# Side-chain replacements in a nanobody designed against Cas2

The target is the bacterial CRISPR-associated endoribonuclease Cas2: MSMTVVVTRNVSARVRGFLASAMLEVAPGVYTAPRISPAVRERVWAVLSDWFPNEDEASIVMVYQQRDLAGGQAVLTLGSPPIDFVEVDGLVLARRNPSCTER

The starting nanobody, numbered sequentially along its chain: QVQLQESGGGLVQPGGSLRLSCAASGFPGEPLGLYWVRQAPEKGLEWVSTIVSITGYTYYKDSVKGRFTVSRDNAKNTLYLQMNSLKPEDAAQYYCAALYLDDDELPIYRGQGTQVTVSS

In silico complex, binder last:
């Protein structure tokens, strides 16, 4: 089991209440779960994905350890473009779609 | 076997009050959160309120904030929704729901519902 982090912006009280039920809010809109199984993490993401169409101008990002990916982590997004990790000159860097950088 | 039983619905005039109850039994442990949802005719389920089991923090849909209060009596394993200043748009079948993270599922248990009617 490993750390999972969810960062939210402009989500409804419904989403905040759900995340506060399953995770620890360590800062406004930032939720952590230090020991969450992959199965439970997937279920949390499924709920967020199911509810997300009802959100207005919101975004949700989930980050968790994934050792076989660049940067050692997986990043799932709702309401923002996917984020890729690439290795350049021995550094791991983040790459995102420019069309969603205006906020 | 998880069972949820709502009660306390009825007919009220606009501006009136009702207190809904939800008796819960058969849970294998503490649920993560307890919820009130509602459904008006020909509409989908609408979330109304949440109370987080561990912290007791409450969350409300904007349109009911200040008028509705969710609470829980842990000793009786009962969830309540105090509804004040009721409006015609609050008329719906009200359900309580419980969230568990069990095995590889996120089971959401829901009762049969109780009807709230607001007559103008």
């Amino acid at each position: 089991m490993s750390m999972t982090v969810v960062v939210t912006r402009n989500v409804s009280a419904r989403v905040r209440g759900f995340l506060a039920s399953a995770m620890l809010e360590v800062a406004p809109g930032v939720y952590t779960a230090p020991r969450i199984s992959p199965a439970v993490r997937e279920r949390v993401w499924a709920v967020l994905s199911d509810w997300f169409p009802n959100e207005d101008e919101a975004s949700i990002v989930m980050v968790y350890q994934q050792r076989d990916l660049a940067g050692g982590q997986a990043v799932l997004t709702l309401g923002s473009p996917p984020i890729d990790f690439v290795e350049v000159d021995g550094l791991v860097l983040a790459r995102r779609n420019p069309s969603c950088t205006e906020r | 076997q998880v069972q949820l039983q709502e009660s306390g619905g009825g007919l009220v005039q606009p501006g009136g009050s009702l207190r809904l109850s939800c008796a819960a039994s058969g849970f294998p442990g503490e649920p993560l959160g307890l919820y009130w949802v509602r459904q008006a005719p020909e509409k989908g389920l609408e979330w109304v309120s949440t109370i987080v089991s561990i912290t007791g923090y409450t969350y409300y849909k904007d349109s009911v904030k200040g008028r509705f209060t969710v609470s829980r009596d842990n000793a009786k394993n009962t969830l309540y929704l105090q509804m004040n200043s009721l409006k015609p748009e609050d008329a719906a079948q009200y359900y309580c729901a419980a969230l568990y993270l069990d095995d590889d599922e996120l089971p959401i248990y829901r009762g049969q519902g109780t009807q709230v009617t607001v007559s103008s």

Nothing here is measured in an experiment: the structures and the effects on binding are all computational predictions.

1. What does L106W do in the nanobody's CDR3 loop? Prediction: The design scores below the starting sequence, which remains the template, meaning the best design so far and the one that receives the next replacement. Leu106 only brushes the target's Phe18, Arg43 and Val44. With tryptophan there, the nanobody cannot be placed reliably, perhaps because the double ring is too bulky to lie against these helical residues.

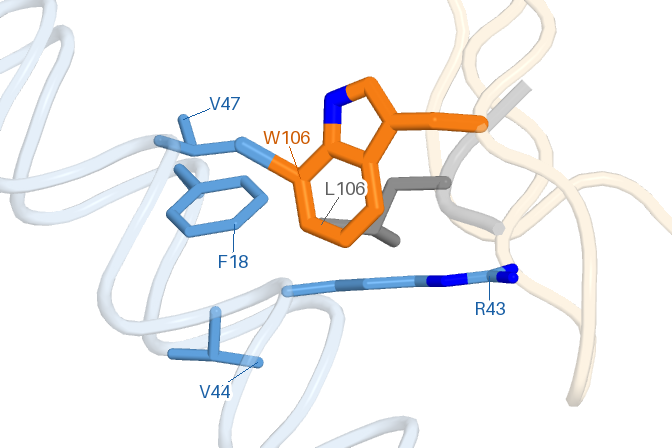
L106W beside the target's Phe18, Arg43, Val44 and Val47, with the old side chain in gray, the new one in orange and target residues in blue. Each close-up shows one of several predicted models, with close polar atoms joined by dashes; the description keeps to bonds found in a majority of the models.

2. How does V52I, in CDR2, compare with the template? Prediction: It scores far below and is set aside. Val52 rests against Ala20 and Ser21 on a Cas2 helix, while the isoleucine design has no dependable bound position. Small target side chains let a binder approach closely, so there may be no room for even one more carbon.

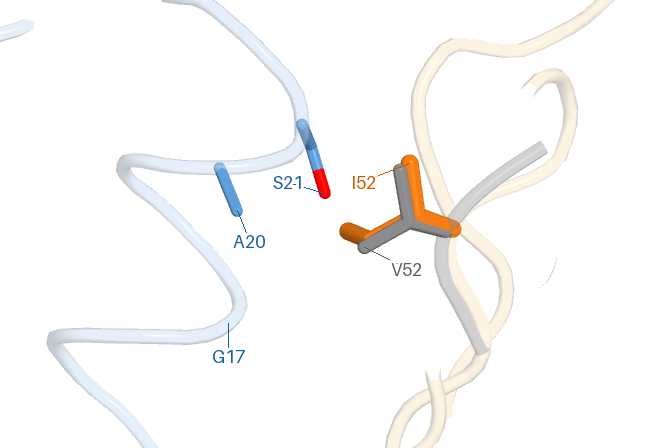
V52I laid onto the template's pose, with the target's Gly17, Ala20 and Ser21.

3. What about V52T at the same position? Prediction: This design also comes out far behind, and valine stays. Threonine has nearly the shape of valine but trades a methyl group for a hydroxyl, and the modelled complex becomes uncertain. Size is an unlikely explanation here. Burying a polar group against the target's Ala20 and Ser21 may be costly without a good hydrogen-bond partner.

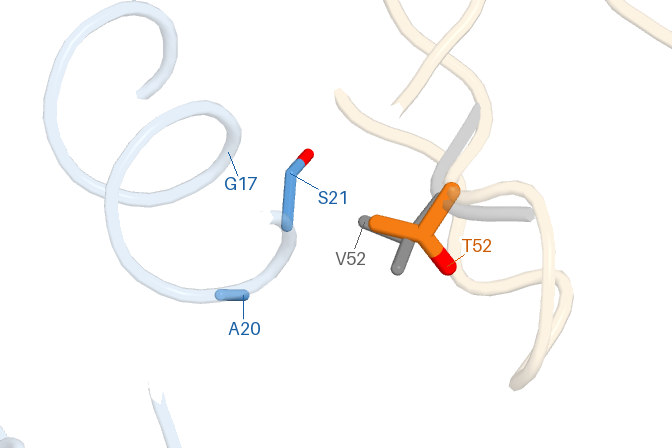
V52T laid onto the template's pose, near the target's Gly17, Ala20 and Ser21.

4. What happens with G33T in CDR1? Prediction: The design scores far below the template. Gly33 just grazes the target's Ser21, and threonine leaves the binding arrangement unresolved. Glycine fits tight spaces and adopts backbone angles that other residues resist, and either property could matter here.

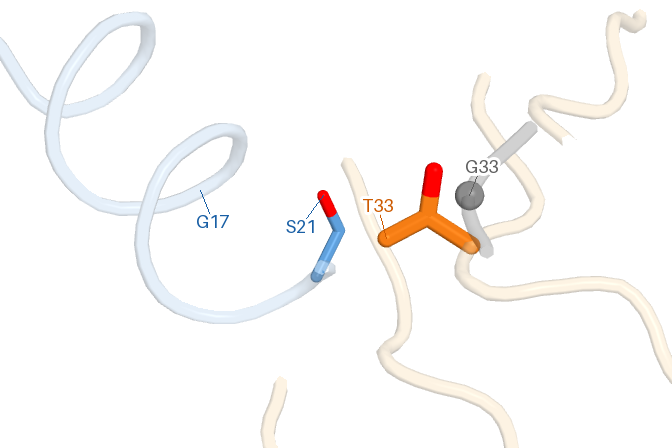
G33T shown with the target's Gly17 and Ser21.

5. How does L99F fare in CDR3? Prediction: It comes out behind, so leucine stays. Leu99 lies against the target's Phe18. Two aromatic rings can pair well, but the phenylalanine design yields no trustworthy placement. A broad, rigid ring may be unable to find a suitable angle in this space.

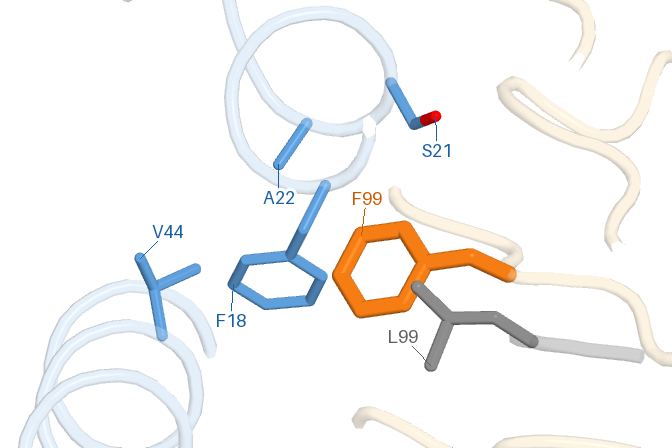
L99F among the target's Phe18, Ser21, Ala22 and Val44.

6. What is the effect of Y57K in CDR2? Prediction: The design scores above the template and takes its place. Tyr57 has no consistent contact with Cas2, whereas Lys57 forms a salt bridge with Glu25 on a target strand. The gain plausibly comes from a flexible, positively charged side chain reaching an acid that tyrosine leaves unused.

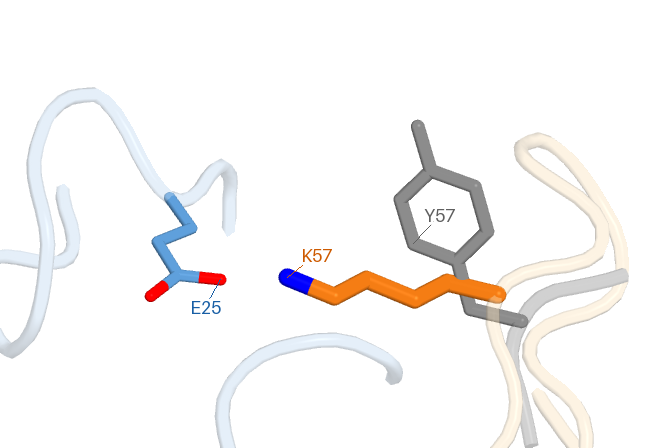
Y57K next to the target's Glu25.

7. With Lys57 in place, what does V52I do? Prediction: It again comes out far behind and is dropped. Valine's packing against the target's Ala20 and Ser21 gives way to a complex with no clear arrangement. The salt bridge elsewhere in the loop apparently makes this position no more tolerant of extra bulk.

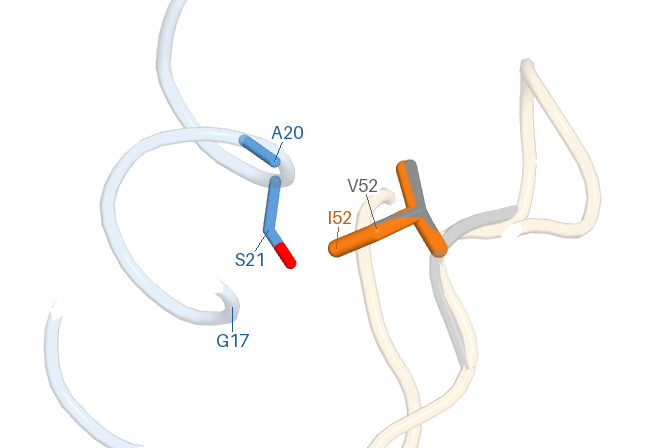
V52I laid onto the pose of the Lys57 template, with the target's Gly17, Ala20 and Ser21.

8. How do L32W in CDR1 and D102F in CDR3 perform together? Prediction: The pair scores below the template, and neither is kept. Trp32 leans on the target's Ser21, as Leu32 does. Asp102 has no lasting target contact, and Phe102 only skims the target's Val40. The larger rings add little, but these contacts do not explain the decline or show which replacement causes it.

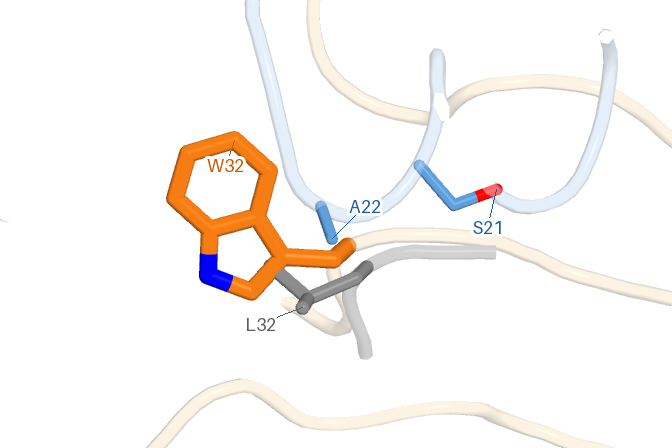
L32W beside the target's Ser21 and Ala22.

9. What does K57R change? Prediction: The design scores about level with the template, so lysine stays. Arg57 keeps the salt bridge to the target's Glu25, and the nanobody's Leu99 picks up a contact with the target's Ser21 without a clear net benefit. Position 57 seems to depend more on positive charge than on which group carries it.

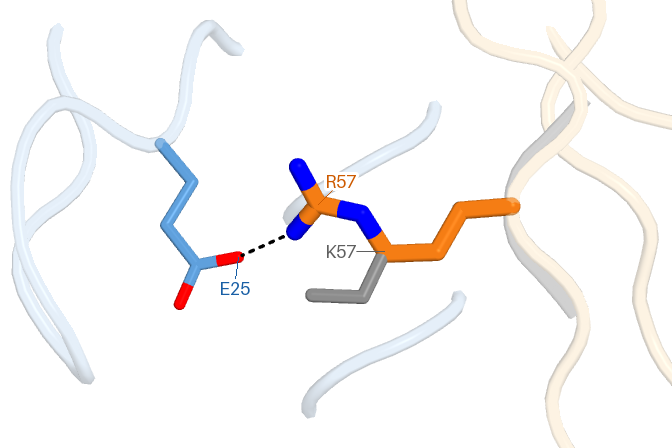
K57R shown with the target's Glu25.

10. Where does L106D land? Prediction: It comes out behind the template. In the current model, Leu106 sits against the target's Val40 and Arg43. Aspartate could in principle pair with that arginine, yet no reliable complex emerges. Taken with the tryptophan result, this suggests a preference for a medium-sized nonpolar side chain.

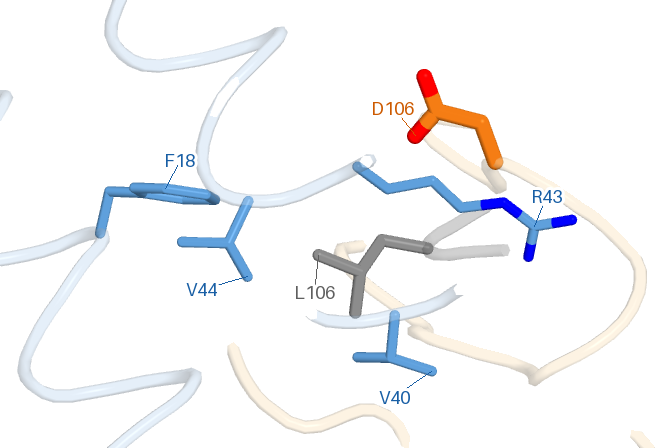
L106D among the target's Phe18, Val40, Arg43 and Val44.

11. What follows from Y100E in CDR3? Prediction: The design scores far below the template. Tyr100 makes no persistent contact with Cas2, but glutamate leaves the nanobody's placement in doubt. Target contacts do not account for this. One possibility is that the tyrosine helps hold the loop in shape.

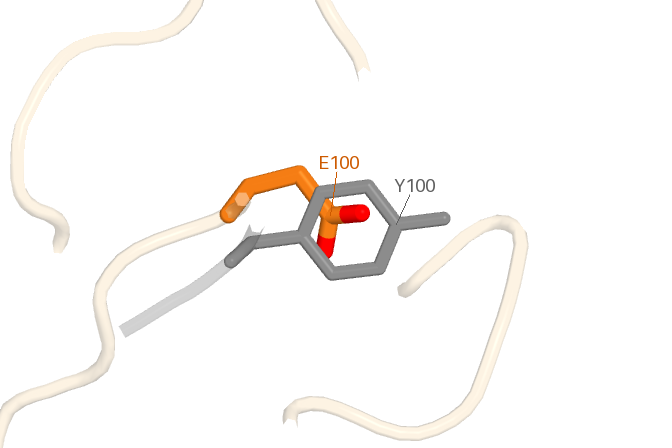
Y100E laid onto the template's pose, with no target residue close enough to be drawn.

12. How does the template respond to G33A? Prediction: The design comes out far behind, and glycine stays. Gly33 has only a glancing contact with the target's Ser21, yet one added methyl group is enough to make the complex uncertain. Since threonine behaves similarly, the position probably needs glycine's small size or its backbone freedom.

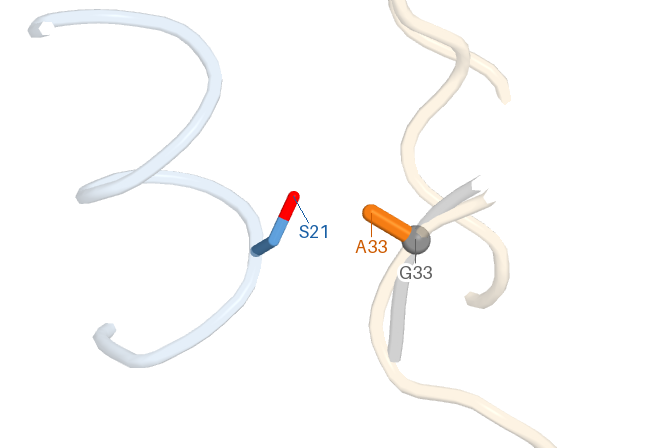
G33A laid onto the template's pose, beside the target's Ser21.

13. What do L32I and E105P do in combination? Prediction: Together they score far below the template and are discarded. Leu32 rests on the target's Ser21, and Glu105 at this stage only brushes the target's Val40. The variant has no well-defined bound position. Proline may distort CDR3, or isoleucine's branching may disturb CDR1, but the effects cannot be separated.

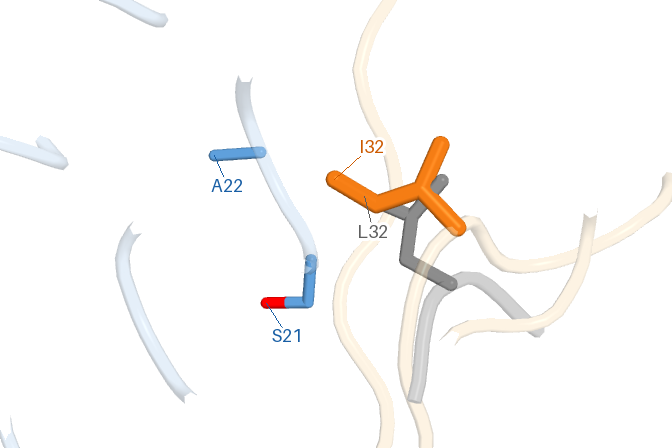
L32I next to the target's Ser21 and Ala22.

14. What happens with L99R? Prediction: The design comes out far ahead and becomes the template. Arg99 lies against the target's Phe18 as leucine does, and the new contacts appear further along CDR3. Asp104 now meets the target's Ala39 and Val40, and Glu105 regains the salt bridge with the target's Arg43 seen in the starting design. Arginine's long, flexible chain and flat charged tip can suit an aromatic neighbor, and may let the whole loop settle more favorably.

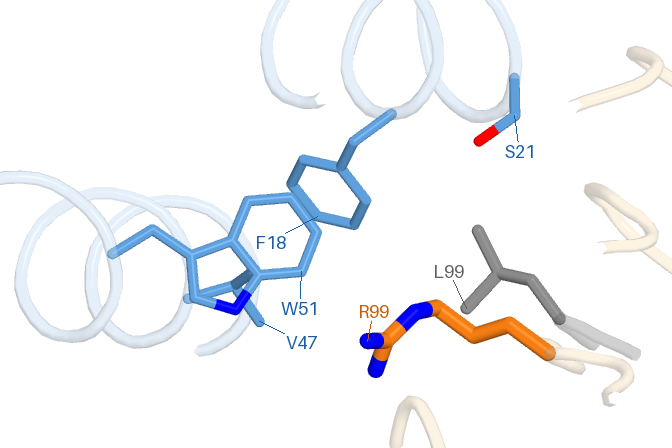
L99R among the target's Phe18, Ser21, Val47 and Trp51.

15. How does Y59H fare in CDR2? Prediction: It scores far below the template. Tyr59 covers Arg16, Gly17 and Ala20 on a Cas2 helix, while the histidine design cannot be positioned with confidence. Glycine and alanine leave a shallow patch that likely suits a broad ring, and the smaller, more polar histidine may cover it poorly.

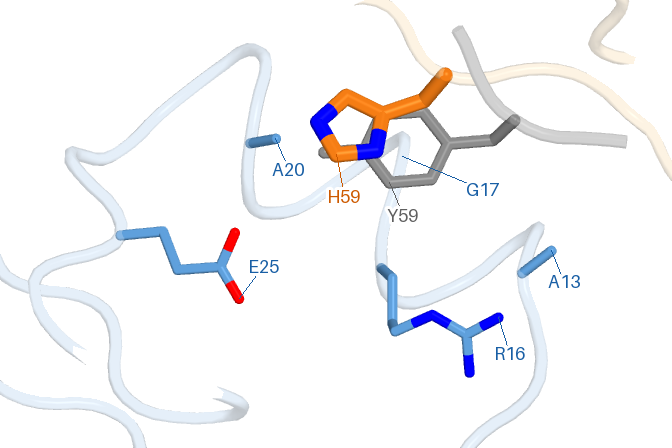
Y59H with the target's Ala13, Arg16, Gly17, Ala20 and Glu25.

16. What is the result of pairing G29S in CDR1 with I54R in CDR2? Prediction: The design scores above the template, and both replacements are carried forward. Position 29 has no regular target contact before or after. Ile54 has none either, but Arg54 hydrogen-bonds to the backbone of the target's Ala20 and Met23. Carbonyl oxygens near a helix end are good partners for arginine, making I54R the likelier contributor, though neither replacement is tested alone.

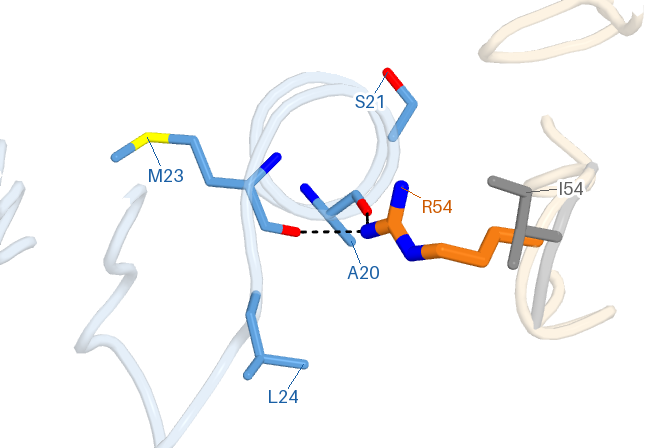
I54R beside the target's Ala20, Ser21, Met23 and Leu24.

17. What does R54Y do to this template? Prediction: The design comes out behind, so arginine stays. The hydrogen bonds to the backbone of the target's Ala20 and Met23 disappear, and Tyr54 finds no stable contact in their place. Because the nanobody's Ser29 is unchanged, the comparison supports a contribution from arginine itself, probably through its reach and hydrogen-bond donors.

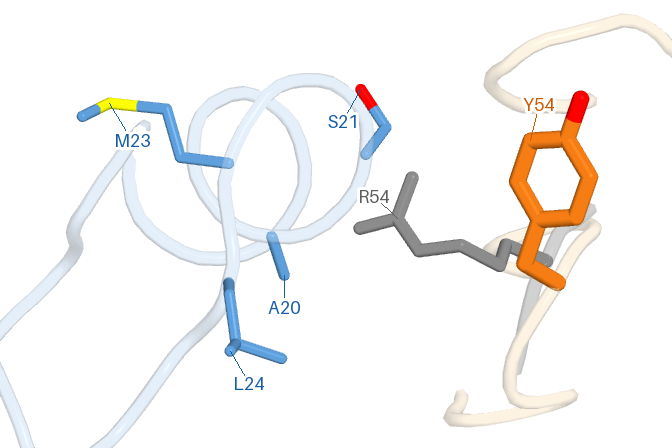
R54Y near the target's Ala20, Ser21, Met23 and Leu24.

18. How does a design with both R54V and E105W compare? Prediction: It scores far below the template, and neither replacement is kept. Val54 loses the hydrogen bonds to the target's Ala20 and Met23, and Trp105 loses the salt bridge to the target's Arg43. Neither new side chain holds a contact with Cas2. Removing polar links from both loops plausibly explains the drop, though each one's share is unknown.

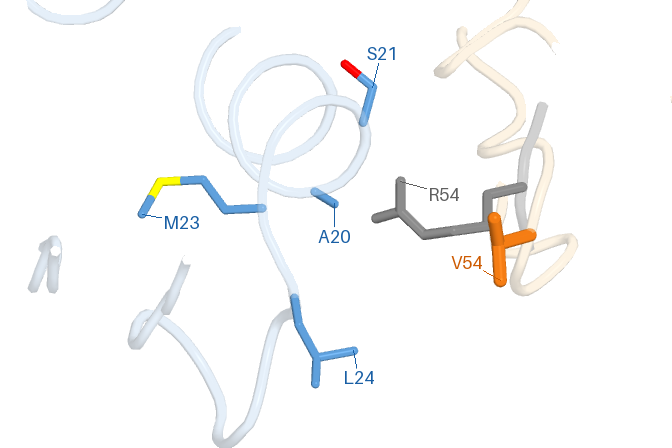
R54V shown with the target's Ala20, Ser21, Met23 and Leu24.

19. What is the effect of R99G? Prediction: The design comes out far behind the template. Glycine removes the side chain that lies against the target's Phe18, and the bound arrangement becomes unclear. Lost packing and a more flexible CDR3 could both contribute.

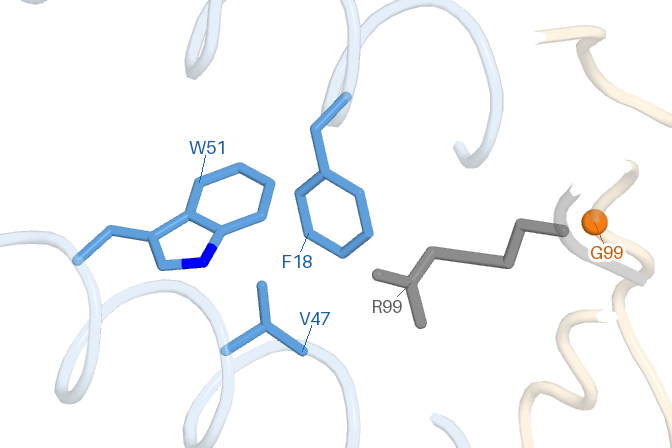
R99G beside the target's Phe18, Val47 and Trp51.

The best design overall is design 16, which carries G29S, I54R, Y57K and L99R. It comes out far ahead of the starting nanobody in the prediction, and its interface is modelled with confidence.

Its sequence is: QVQLQESGGGLVQPGGSLRLSCAASGFPSEPLGLYWVRQAPEKGLEWVSTIVSRTGKTYYKDSVKGRFTVSRDNAKNTLYLQMNSLKPEDAAQYYCAARYLDDDELPIYRGQGTQVTVSS

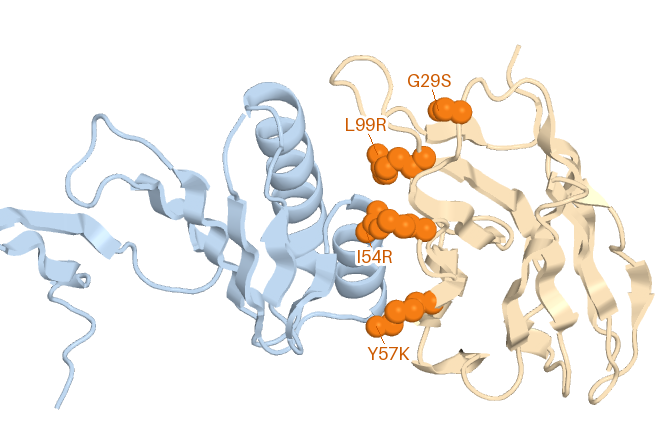
The whole final complex, with Cas2 in pale blue, the nanobody in pale orange and the side chains that differ from the start as orange spheres.

Against this target, the predictions favor a close fit along the Cas2 helix that includes Ala13 through Ser21. The nanobody's framework residue Trp47 covers the target's Ala13 and Arg14, Tyr59 spreads a broad ring over the target's Arg16, Gly17 and Ala20, and Val52 supplies a small nonpolar side chain against the target's Ala20 and Ser21. The nanobody's Leu32 also meets that serine. At position 99, facing the target's Phe18, a long, flexible arginine is preferred to leucine, phenylalanine or glycine.

Around this packing, the predictions favor well-matched polar groups: arginine at 54 for the backbone of the target's Ala20 and Met23, and lysine or arginine at 57 for the target's Glu25. CDR3 engages a second Cas2 helix, with Leu101 on the target's Val40, Leu106 on its Arg43 and Val44, and the acidic Glu105 paired with that arginine. The nanobody's Asp104 rests on the target's Ala39 and hydrogen-bonds to its Ser37.

The predictions argue against adding a side chain at the nanobody's Gly33, making Val52 larger or polar, shrinking Tyr59 to histidine, or putting a bulky or acidic residue at 106. They also favor tyrosine over glutamate at 100, a reminder that a residue can matter without a steady contact to the target.